# Side-chain replacements in a minibinder against a DUF3598 protein

The target, a DUF3598 domain-containing protein from Sorangium cellulosum: MPPTCELIPIRFYFHCGWAIQVDPSFESELLYGGETLRMFDPGERREVSLSSMIYRRHDGAPFTAKEVLDTFPPHEMSGLRYEHEEGQVAGAALWMHGESDDEPEPCWVLMAIMVCPEAGRLARCTIVCKEESDRDWAVDTWRSITRTPPPVQLGPGPATS

The starting binder, 91 residues long: MSDNEATPLFAAALDAYLMGGGSLLVVRARRRVFSDDEEEVDYELRLPDGRIVTATRRRRGDRTVFVARDGDERLTVVKEPGEPVVAFDAR

The predicted pose of the binder on its target:
């Protein structure tokens, strides 16, 4: 299997201070009214989707990283598991052989998440690849996700209702 | 039961909201269009324990509400115009 090509990554910026690094050939589009950033190489052999939301517990208490990461990715699903912790973000991922009604062939999927409990936010990251050998690239790409707080205030506004 | 932690429903519902019919946790999706301004998608979701539950995404104008249920447990996701997407759980 040939080694990955070393290209200088580019950084795509997304809502609420999220950012992710991908290969420079990647293109992007916003889906679902801007809720999802889809990034893909020209051959669509590798695809990354990034979405963000506020998560509020019904009792108003802030969520913890542990609460979310204990349930997602679901621990009953088979695959290789990865963890991440850097700065204000923590995450978990599951690399698996995927099946999809929309694909004529099986694919490989990184089902991943990053959480920023101090900001009350999480980012769902799904990476779909044609080759099992894309695994290290997918994990590195997910781990490249960062969140930069706004320069005026630490994280987003209060989670009040 | 687990009133201080995210439920198994959380993982499936979050993924279904964000990925729609492309989610690996969605077994089936059926879309119904009522007008240019209103549509609904019904989902069947696979929970981590293998059970199948239902969820509904409904859009009216620029507002979307997604609700997934497993007995007394509920995850609701709301998108209001000009607002971030917000998810709520229930005990």
């Amino acid at each position: 299997m040939p080694p990955t090509c070393e290209l200088i990554p580019i950084r795509f910026y997304f809502h609420c201070g999220w950012a992710i690094q991908v290969d420079p050939s990647f293109e992007s589009e916003l889906l679902y009214g801007g809720e999802t950033l889809r990034m893909f190489d020209p051959g669509e052999r590798r695809e990354v989707s990034l979405s963000s939301m506020i998560y509020r517990r019904h009792d108003g208490a802030p969520f913890t990283a542990k609460e979310v990461l204990d349930t997602f990715p679901p621990h009953e699903m088979s695959g290789l598991r990865y963890e991440h912790e850097e700065g204000q973000v923590a995450g978990a991922a599951l690399w698996m052989h995927g099946e999809s009604d929309d694909e004529p062939e099986p694919c490989w999927v990184l089902m991943a998440i990053m959480v920023c409990p101090e900001a009350g936010r999480l980012a769902r990251c799904t990476i779909v690849c044609k080759e099992e050998s894309d695994r290290d690239w997918a994990v590195d790409t997910w781990r490249s996700i960062t969140r930069t707080p706004p320069p005026v205030q630490l994280g987003p506004g209060p989670a009040t209702s | 039961m687990s009133d201080n932690e995210a439920t198994p429903l959380f993982a499936a519902a979050l993924d279904a909201y964000l990925m729609g019919g492309g989610s690996l946790l969605v077994v089936r999706a059926r879309r119904r269009v009522f007008s240019d301004d209103e549509e609904e998608v019904d989902y069947e979701l696979r929970l981590p324990d293998g059970r199948i539950v239902t969820a509904t995404r409904r859009r009216r104008g620029d507002r979307t509400v997604f609700v997934a249920r497993d007995g007394d447990e509920r995850l609701t996701v709301v998108k209001e115009p000009g607002e971030p997407v917000v998810a709520f759980d229930a005990r």

The binder's first helix lies across target strand residues M53, Y55 and R124 and reaches target V68, T71 and F72. Its last strand pairs with the backbone of target I54 and R56. All structures and binding effects here are computed, not measured. Each design is built on and compared with the best so far, called the reference.

## V85P

Binder V85, just before the last strand, touches target E35 and M53 and shares a backbone hydrogen bond with I54. The predicted verdict is an improved binder, which becomes the reference. Proline keeps the M53 and I54 contacts, and neighboring P84 reaches target C16. The ring probably stiffens the approach to the paired strand.

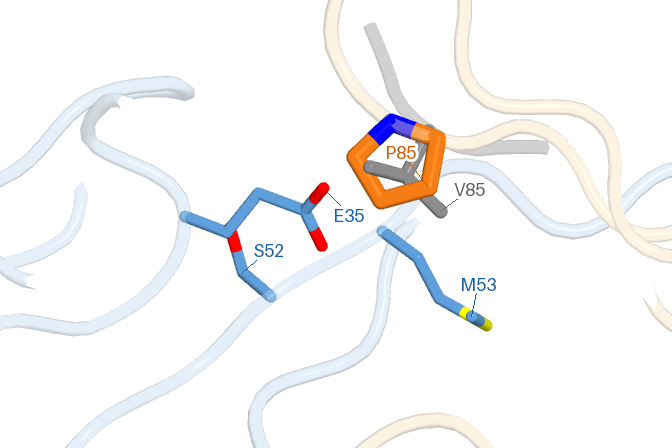
V85P with target E35, S52 and M53, showing the old side chain in gray, the new in orange and the target's residues in blue. The close-ups each come from a single predicted structure, whose polar contacts are dashed; the description keeps to bonds found in a majority of the models.

## P48Y

Binder loop residue P48 only grazes target P74 and E76. The tyrosine mutant is expected to bind about as well as the reference, so proline stays. Tyrosine rests against target P74, H75 and E76, but binder L25 loses P74, perhaps cancelling the gain.

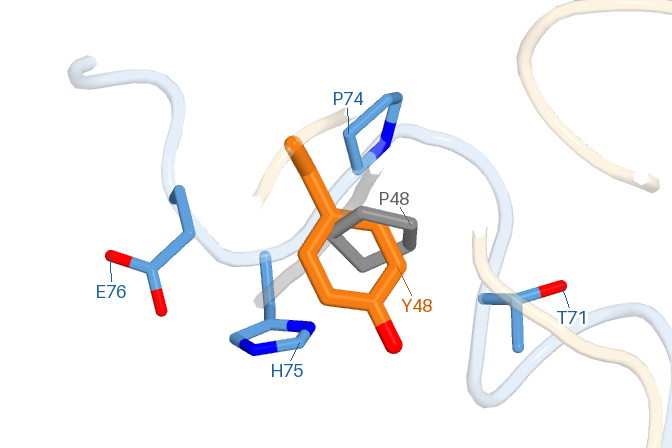
P48Y beside target P74, H75 and E76.

## P48R/P85M

Two binder prolines are replaced: P48, near target P74, and P85, against target M53. For this design, predicted binding is far worse. No reliable pose emerges, so neither replacement can be singled out.

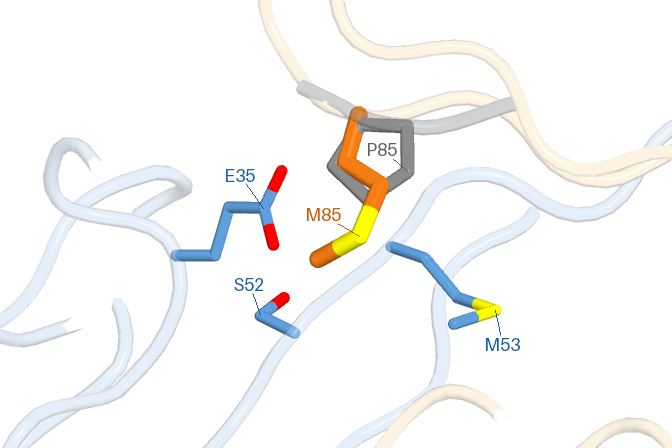
P85M with target E35, S52 and M53.

## F10L/Y17R/R46K

In the binder helix, F10 touches target Y55 and V68, while Y17 hydrogen-bonds to target E35 and leans on M53. Binder strand residue R46 has no lasting contact. With these replacements, binding is predicted to fall sharply. The binder's placement is uncertain, but losing two interface aromatics is a plausible cause.

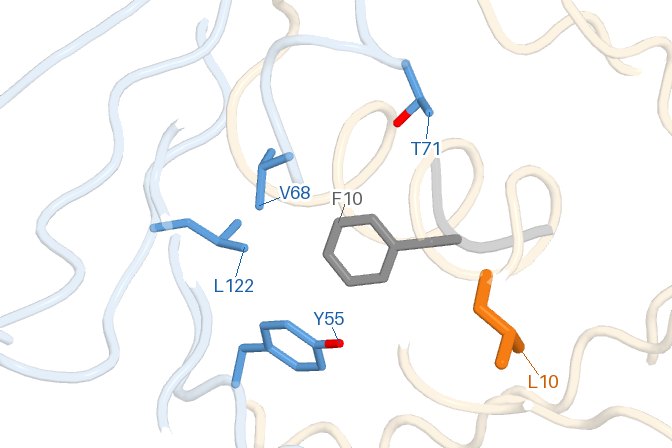
F10L overlaid on the reference pose, with target Y55, V68, T71 and L122.

## N4D/A6L/A11L

Binder N4 makes no steady contact, loop residue A6 touches target E67 and T71, and helix residue A11 touches target T71 and F72. In the model, this design seems to bind far less strongly than the reference. The leucines may crowd the target helix, though there is no dependable pose to confirm it.

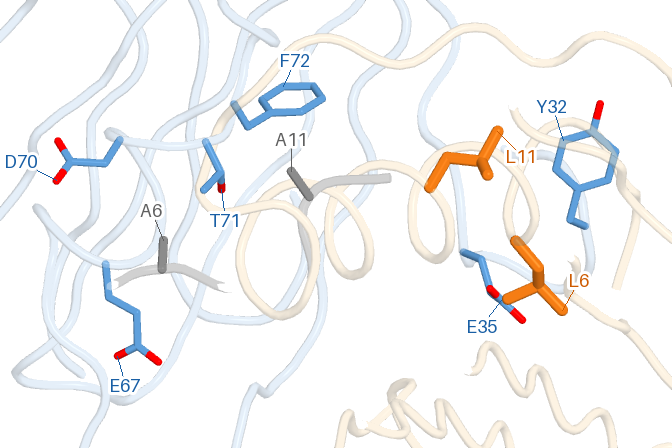
A6L and A11L overlaid on the reference pose, with target E67, D70, T71 and F72.

## A11F/A90T

Binder A11 faces target T71 and F72, and A90, on the last strand, brushes target H58. Computed binding is judged about equivalent, and the reference stands. F11 keeps the same partners, while binder D89 loses its hold on target Y55. Position 11 can apparently accommodate a large ring, at least in this pairing.

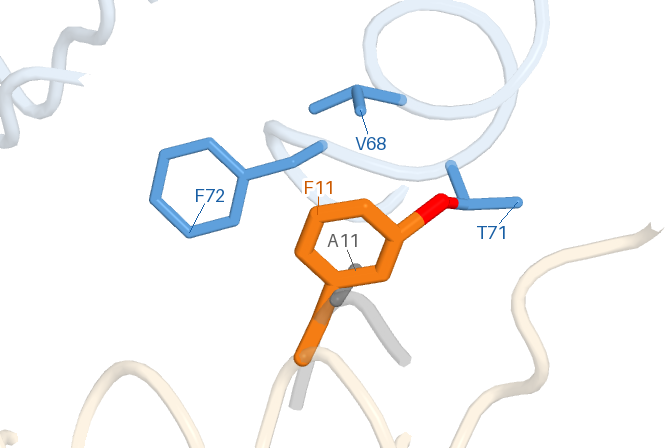
A11F with target V68, T71 and F72.

## A11I/Y17R

Binder A11 again gives up its small side chain beside target T71 and F72, and Y17 its ring beside target E35 and M53. The predicted verdict is a severely impaired binder, with no trustworthy pose. Both designs containing Y17R fare badly, which casts suspicion on it, but branched isoleucine could also fit poorly.

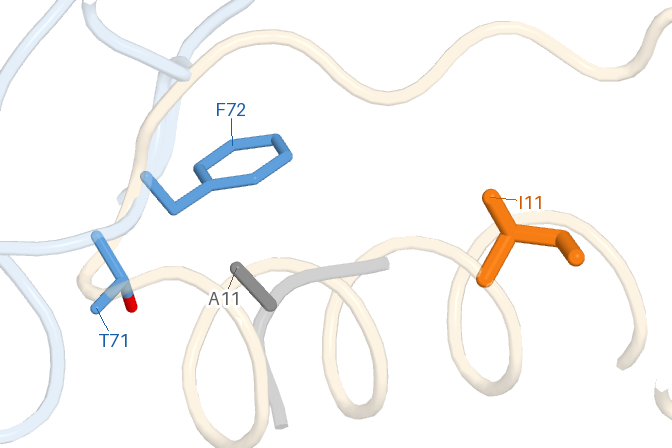
A11I overlaid on the reference pose, with target T71 and F72.

## M19E/F88T

Binder helix residue M19 lies against target R124 and T126, while strand residue F88 skims target R56 and H58. This mutant is expected to bind more avidly and becomes the reference. E19 forms a salt bridge with R124 and a hydrogen bond to T126, and T88 stays marginal. Charge pairing is an attractive explanation, although the replacements are not separated.

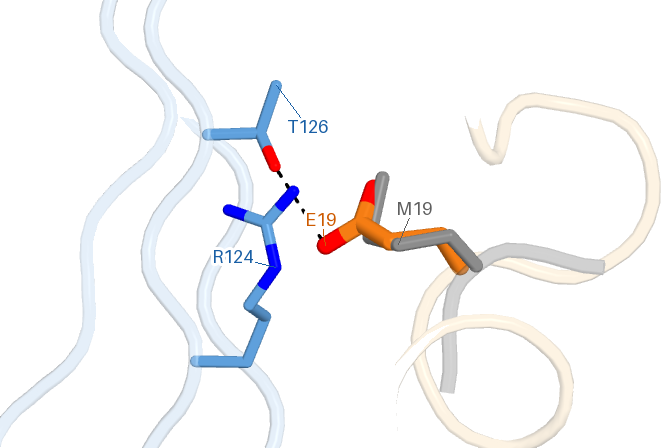
M19E with target R124 and T126.

## E19M/L24P/L25Y

Binder E19, paired with target R124, returns to methionine. In the following loop, L24 touches target M77 and M96, and L25 touches target P74. For this design, the modelled interface binds better, and all three replacements carry forward.

P24 now meets target P74, M77 and M111. Y25 lies against target F72 and P74 and hydrogen-bonds to the T71 backbone. A firmer, better-anchored loop may outweigh the lost salt bridge.

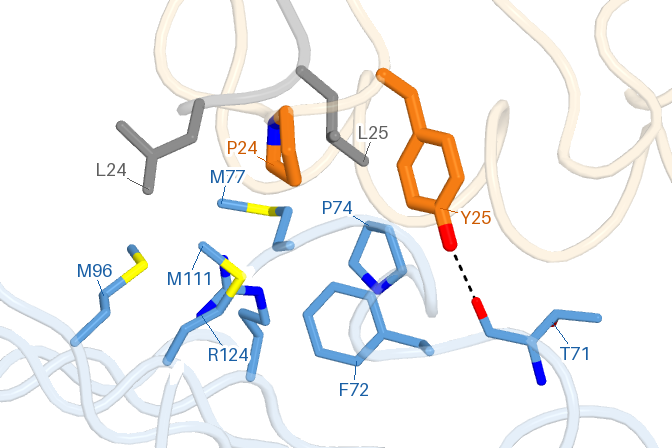
L24P and L25Y with target T71, F72, P74, M77, M96 and M111.

## E5A

Binder E5, ahead of the helix, has no stable partner on the target. If it becomes alanine, predicted binding stays roughly flat, so the reference is kept. A5 barely reaches target E67, and binder F10 loses that residue. Binder R57 gains a salt bridge to target E35 without evident benefit.

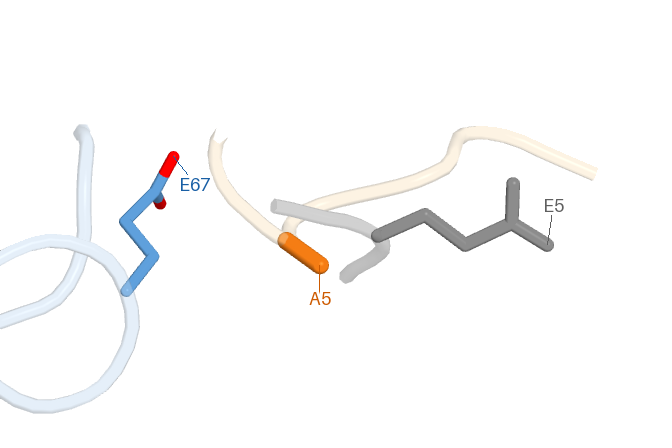
E5A near target E67.

## D15L/M19E/D89G

Binder D15 forms a salt bridge with target R124, which M19 also touches. Binder D89 hydrogen-bonds to target Y55 and H58. The calculation suggests much weaker binding than the reference. E19 takes over the salt bridge, but G89 offers only backbone bonds, and binder Y17 loses its bond to target E35. Since an earlier improvement included E19, the missing aspartates are the likelier cause.

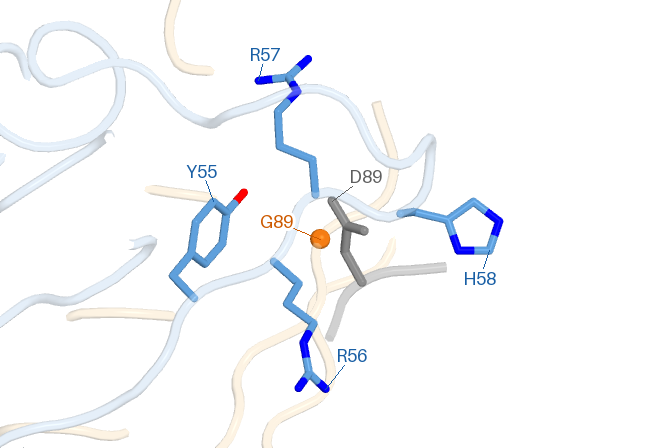
D89G with target Y55, R56, R57 and H58.

## K79G

Binder K79, on the fifth strand, rests against target E35. Set against the reference, the glycine design's computed binding is worse. G79 hardly reaches E35. The replacement removes a positive charge near that acid and may also loosen the strand.

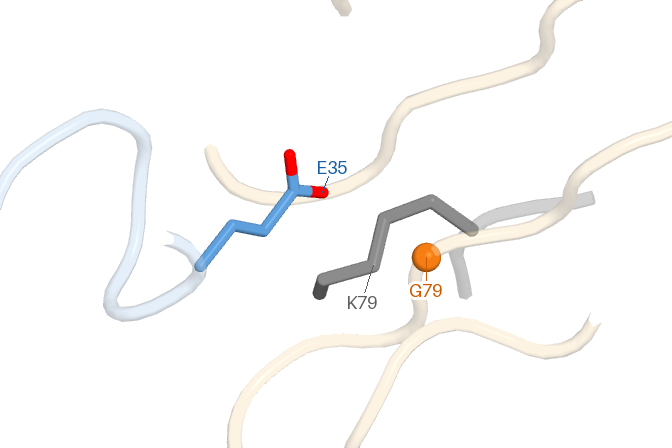
K79G beside target E35.

## M19Y

Binder M19 contacts target R124 from the helix. The predicted verdict for tyrosine is an impaired binder. Y19 touches target T126 as well as R124, but binder Y25 loses target F72. The rigid ring may shift the nearby loop.

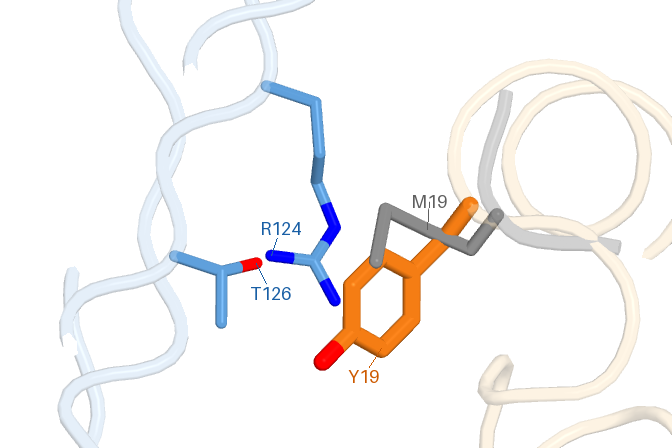
M19Y with target R124 and T126.

## F10Y/D15A/K79R

Binder F10 sits among target Y55, E67 and V68, D15 pairs with target R124, and K79 touches target E35. This mutant is expected to bind far less avidly. Y10 retains only Y55, and A15 has no steady contact, although R79 gains a salt bridge to E35. A hydroxyl in a greasy site and the lost R124 pairing could both contribute.

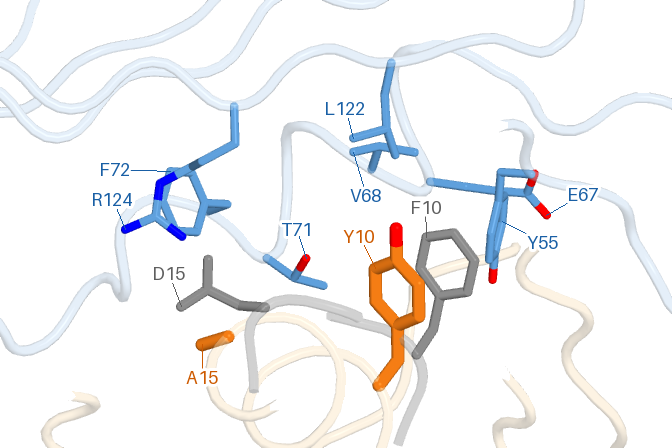
F10Y and D15A with target Y55, E67, V68, F72 and R124.

## L18A

Binder helix residue L18 covers target S51, S52, M53 and R124. For the alanine design, the modelled interface binds far worse. A18 reaches only R124, and binder V77 loses target M53. Leucine's bulk probably fills the space between the helix and the target sheet.

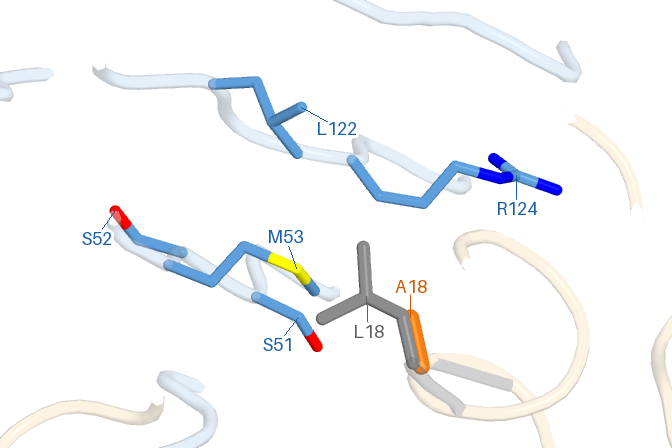
L18A with target S51, S52, M53 and R124.

## D15M/Y25F/P85F

Binder D15 pairs with target R124, Y25 bonds to the target T71 backbone, and P85 touches target M53. If all three are replaced, predicted binding drops steeply. The salt bridge and tyrosine hydrogen bond disappear, and binder L18 leaves target S51 and M53, though F85 adds target E35. Any of the three could be responsible.

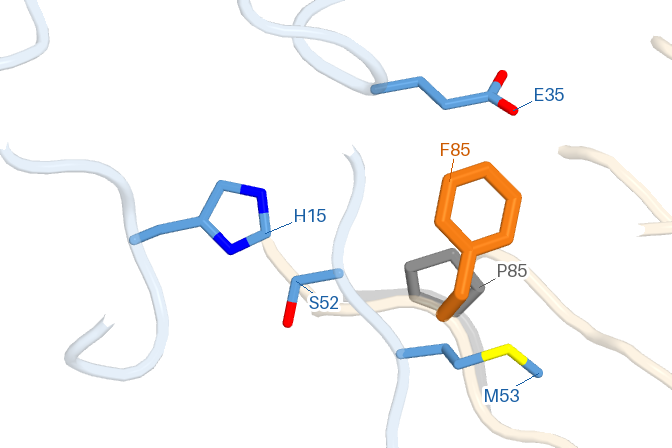
P85F with target H15, E35, S52 and M53.

## V77Y

Binder V77, on the fifth strand, touches target M53. The tyrosine design appears, by computation, to bind much less strongly. Y77 still meets M53, but binder Y17 loses its bond to target E35 and P24 loses target P74. The larger side chain probably disturbs the surrounding fit.

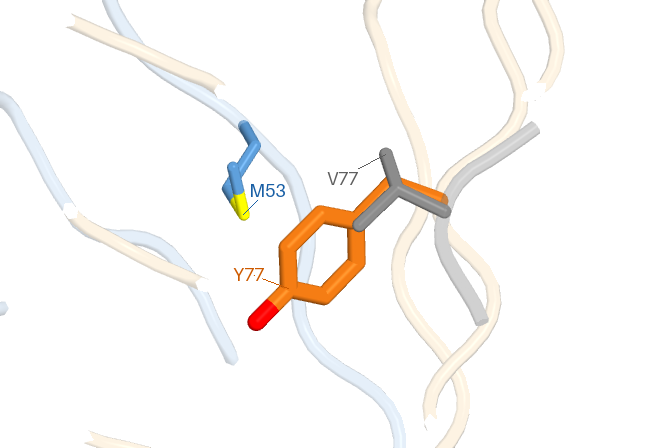
V77Y beside target M53.

## L14P

Binder L14 lies within the helix, against target M53. Compared with the reference, the proline design's predicted binding is judged better, and it is kept. P14 still touches M53, while binder F10 gains target F63, Y17 settles against target E35 and P84 reaches target H15. Proline usually disrupts helices, but here its compact ring or a small bend may seat this one more closely.

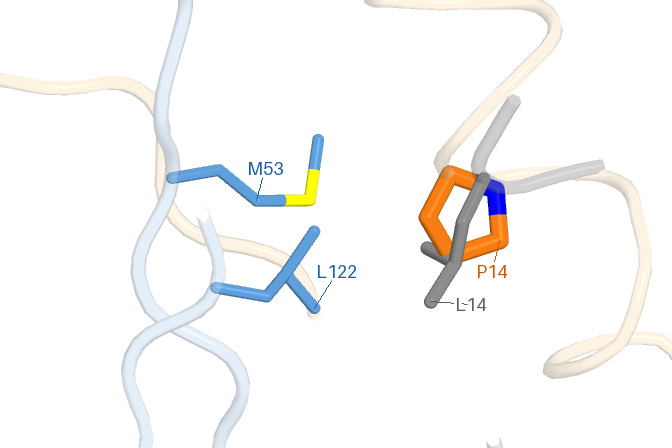
L14P with target M53 and L122.

## The resulting binder and what the target wants

The best design overall carries L14P/L24P/L25Y/V85P/F88T: MSDNEATPLFAAAPDAYLMGGGSPYVVRARRRVFSDDEEEVDYELRLPDGRIVTATRRRRGDRTVFVARDGDERLTVVKEPGEPPVATDAR

It is predicted to bind far better than the start, with a confidently modelled interface.

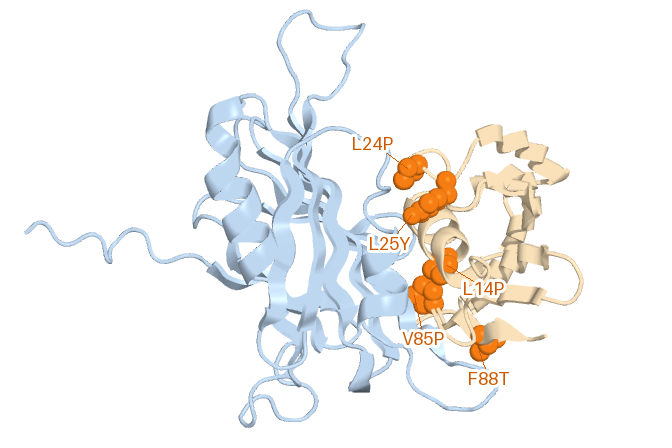
The whole final complex, with the target in pale blue, the binder in pale orange and side chains that differ from the start as orange spheres.

The predictions favor a binder helix with phenylalanine at 10 against target Y55 and V68, compact proline at 14 and leucine at 18 over target M53, and tyrosine at 17 bonding to target E35. They also favor aspartates at 15, facing target R124, and at 89, facing target Y55 and H58. Single replacements support the choices at 14 and 18, while the others rest on combined changes.

Around this core, the predictions favor binder P24 and Y25 together near target P74, a small hydrophobic residue at 77, lysine at 79 beside target E35, and proline at 85 leading into the backbone pairing with target I54 and R56. Binder position 19 appears to accept methionine or glutamate. On the binder, the predictions argue against shrinking L18, stripping K79, placing tyrosine at 19 or 77, or giving up the polar anchors for extra contacts elsewhere.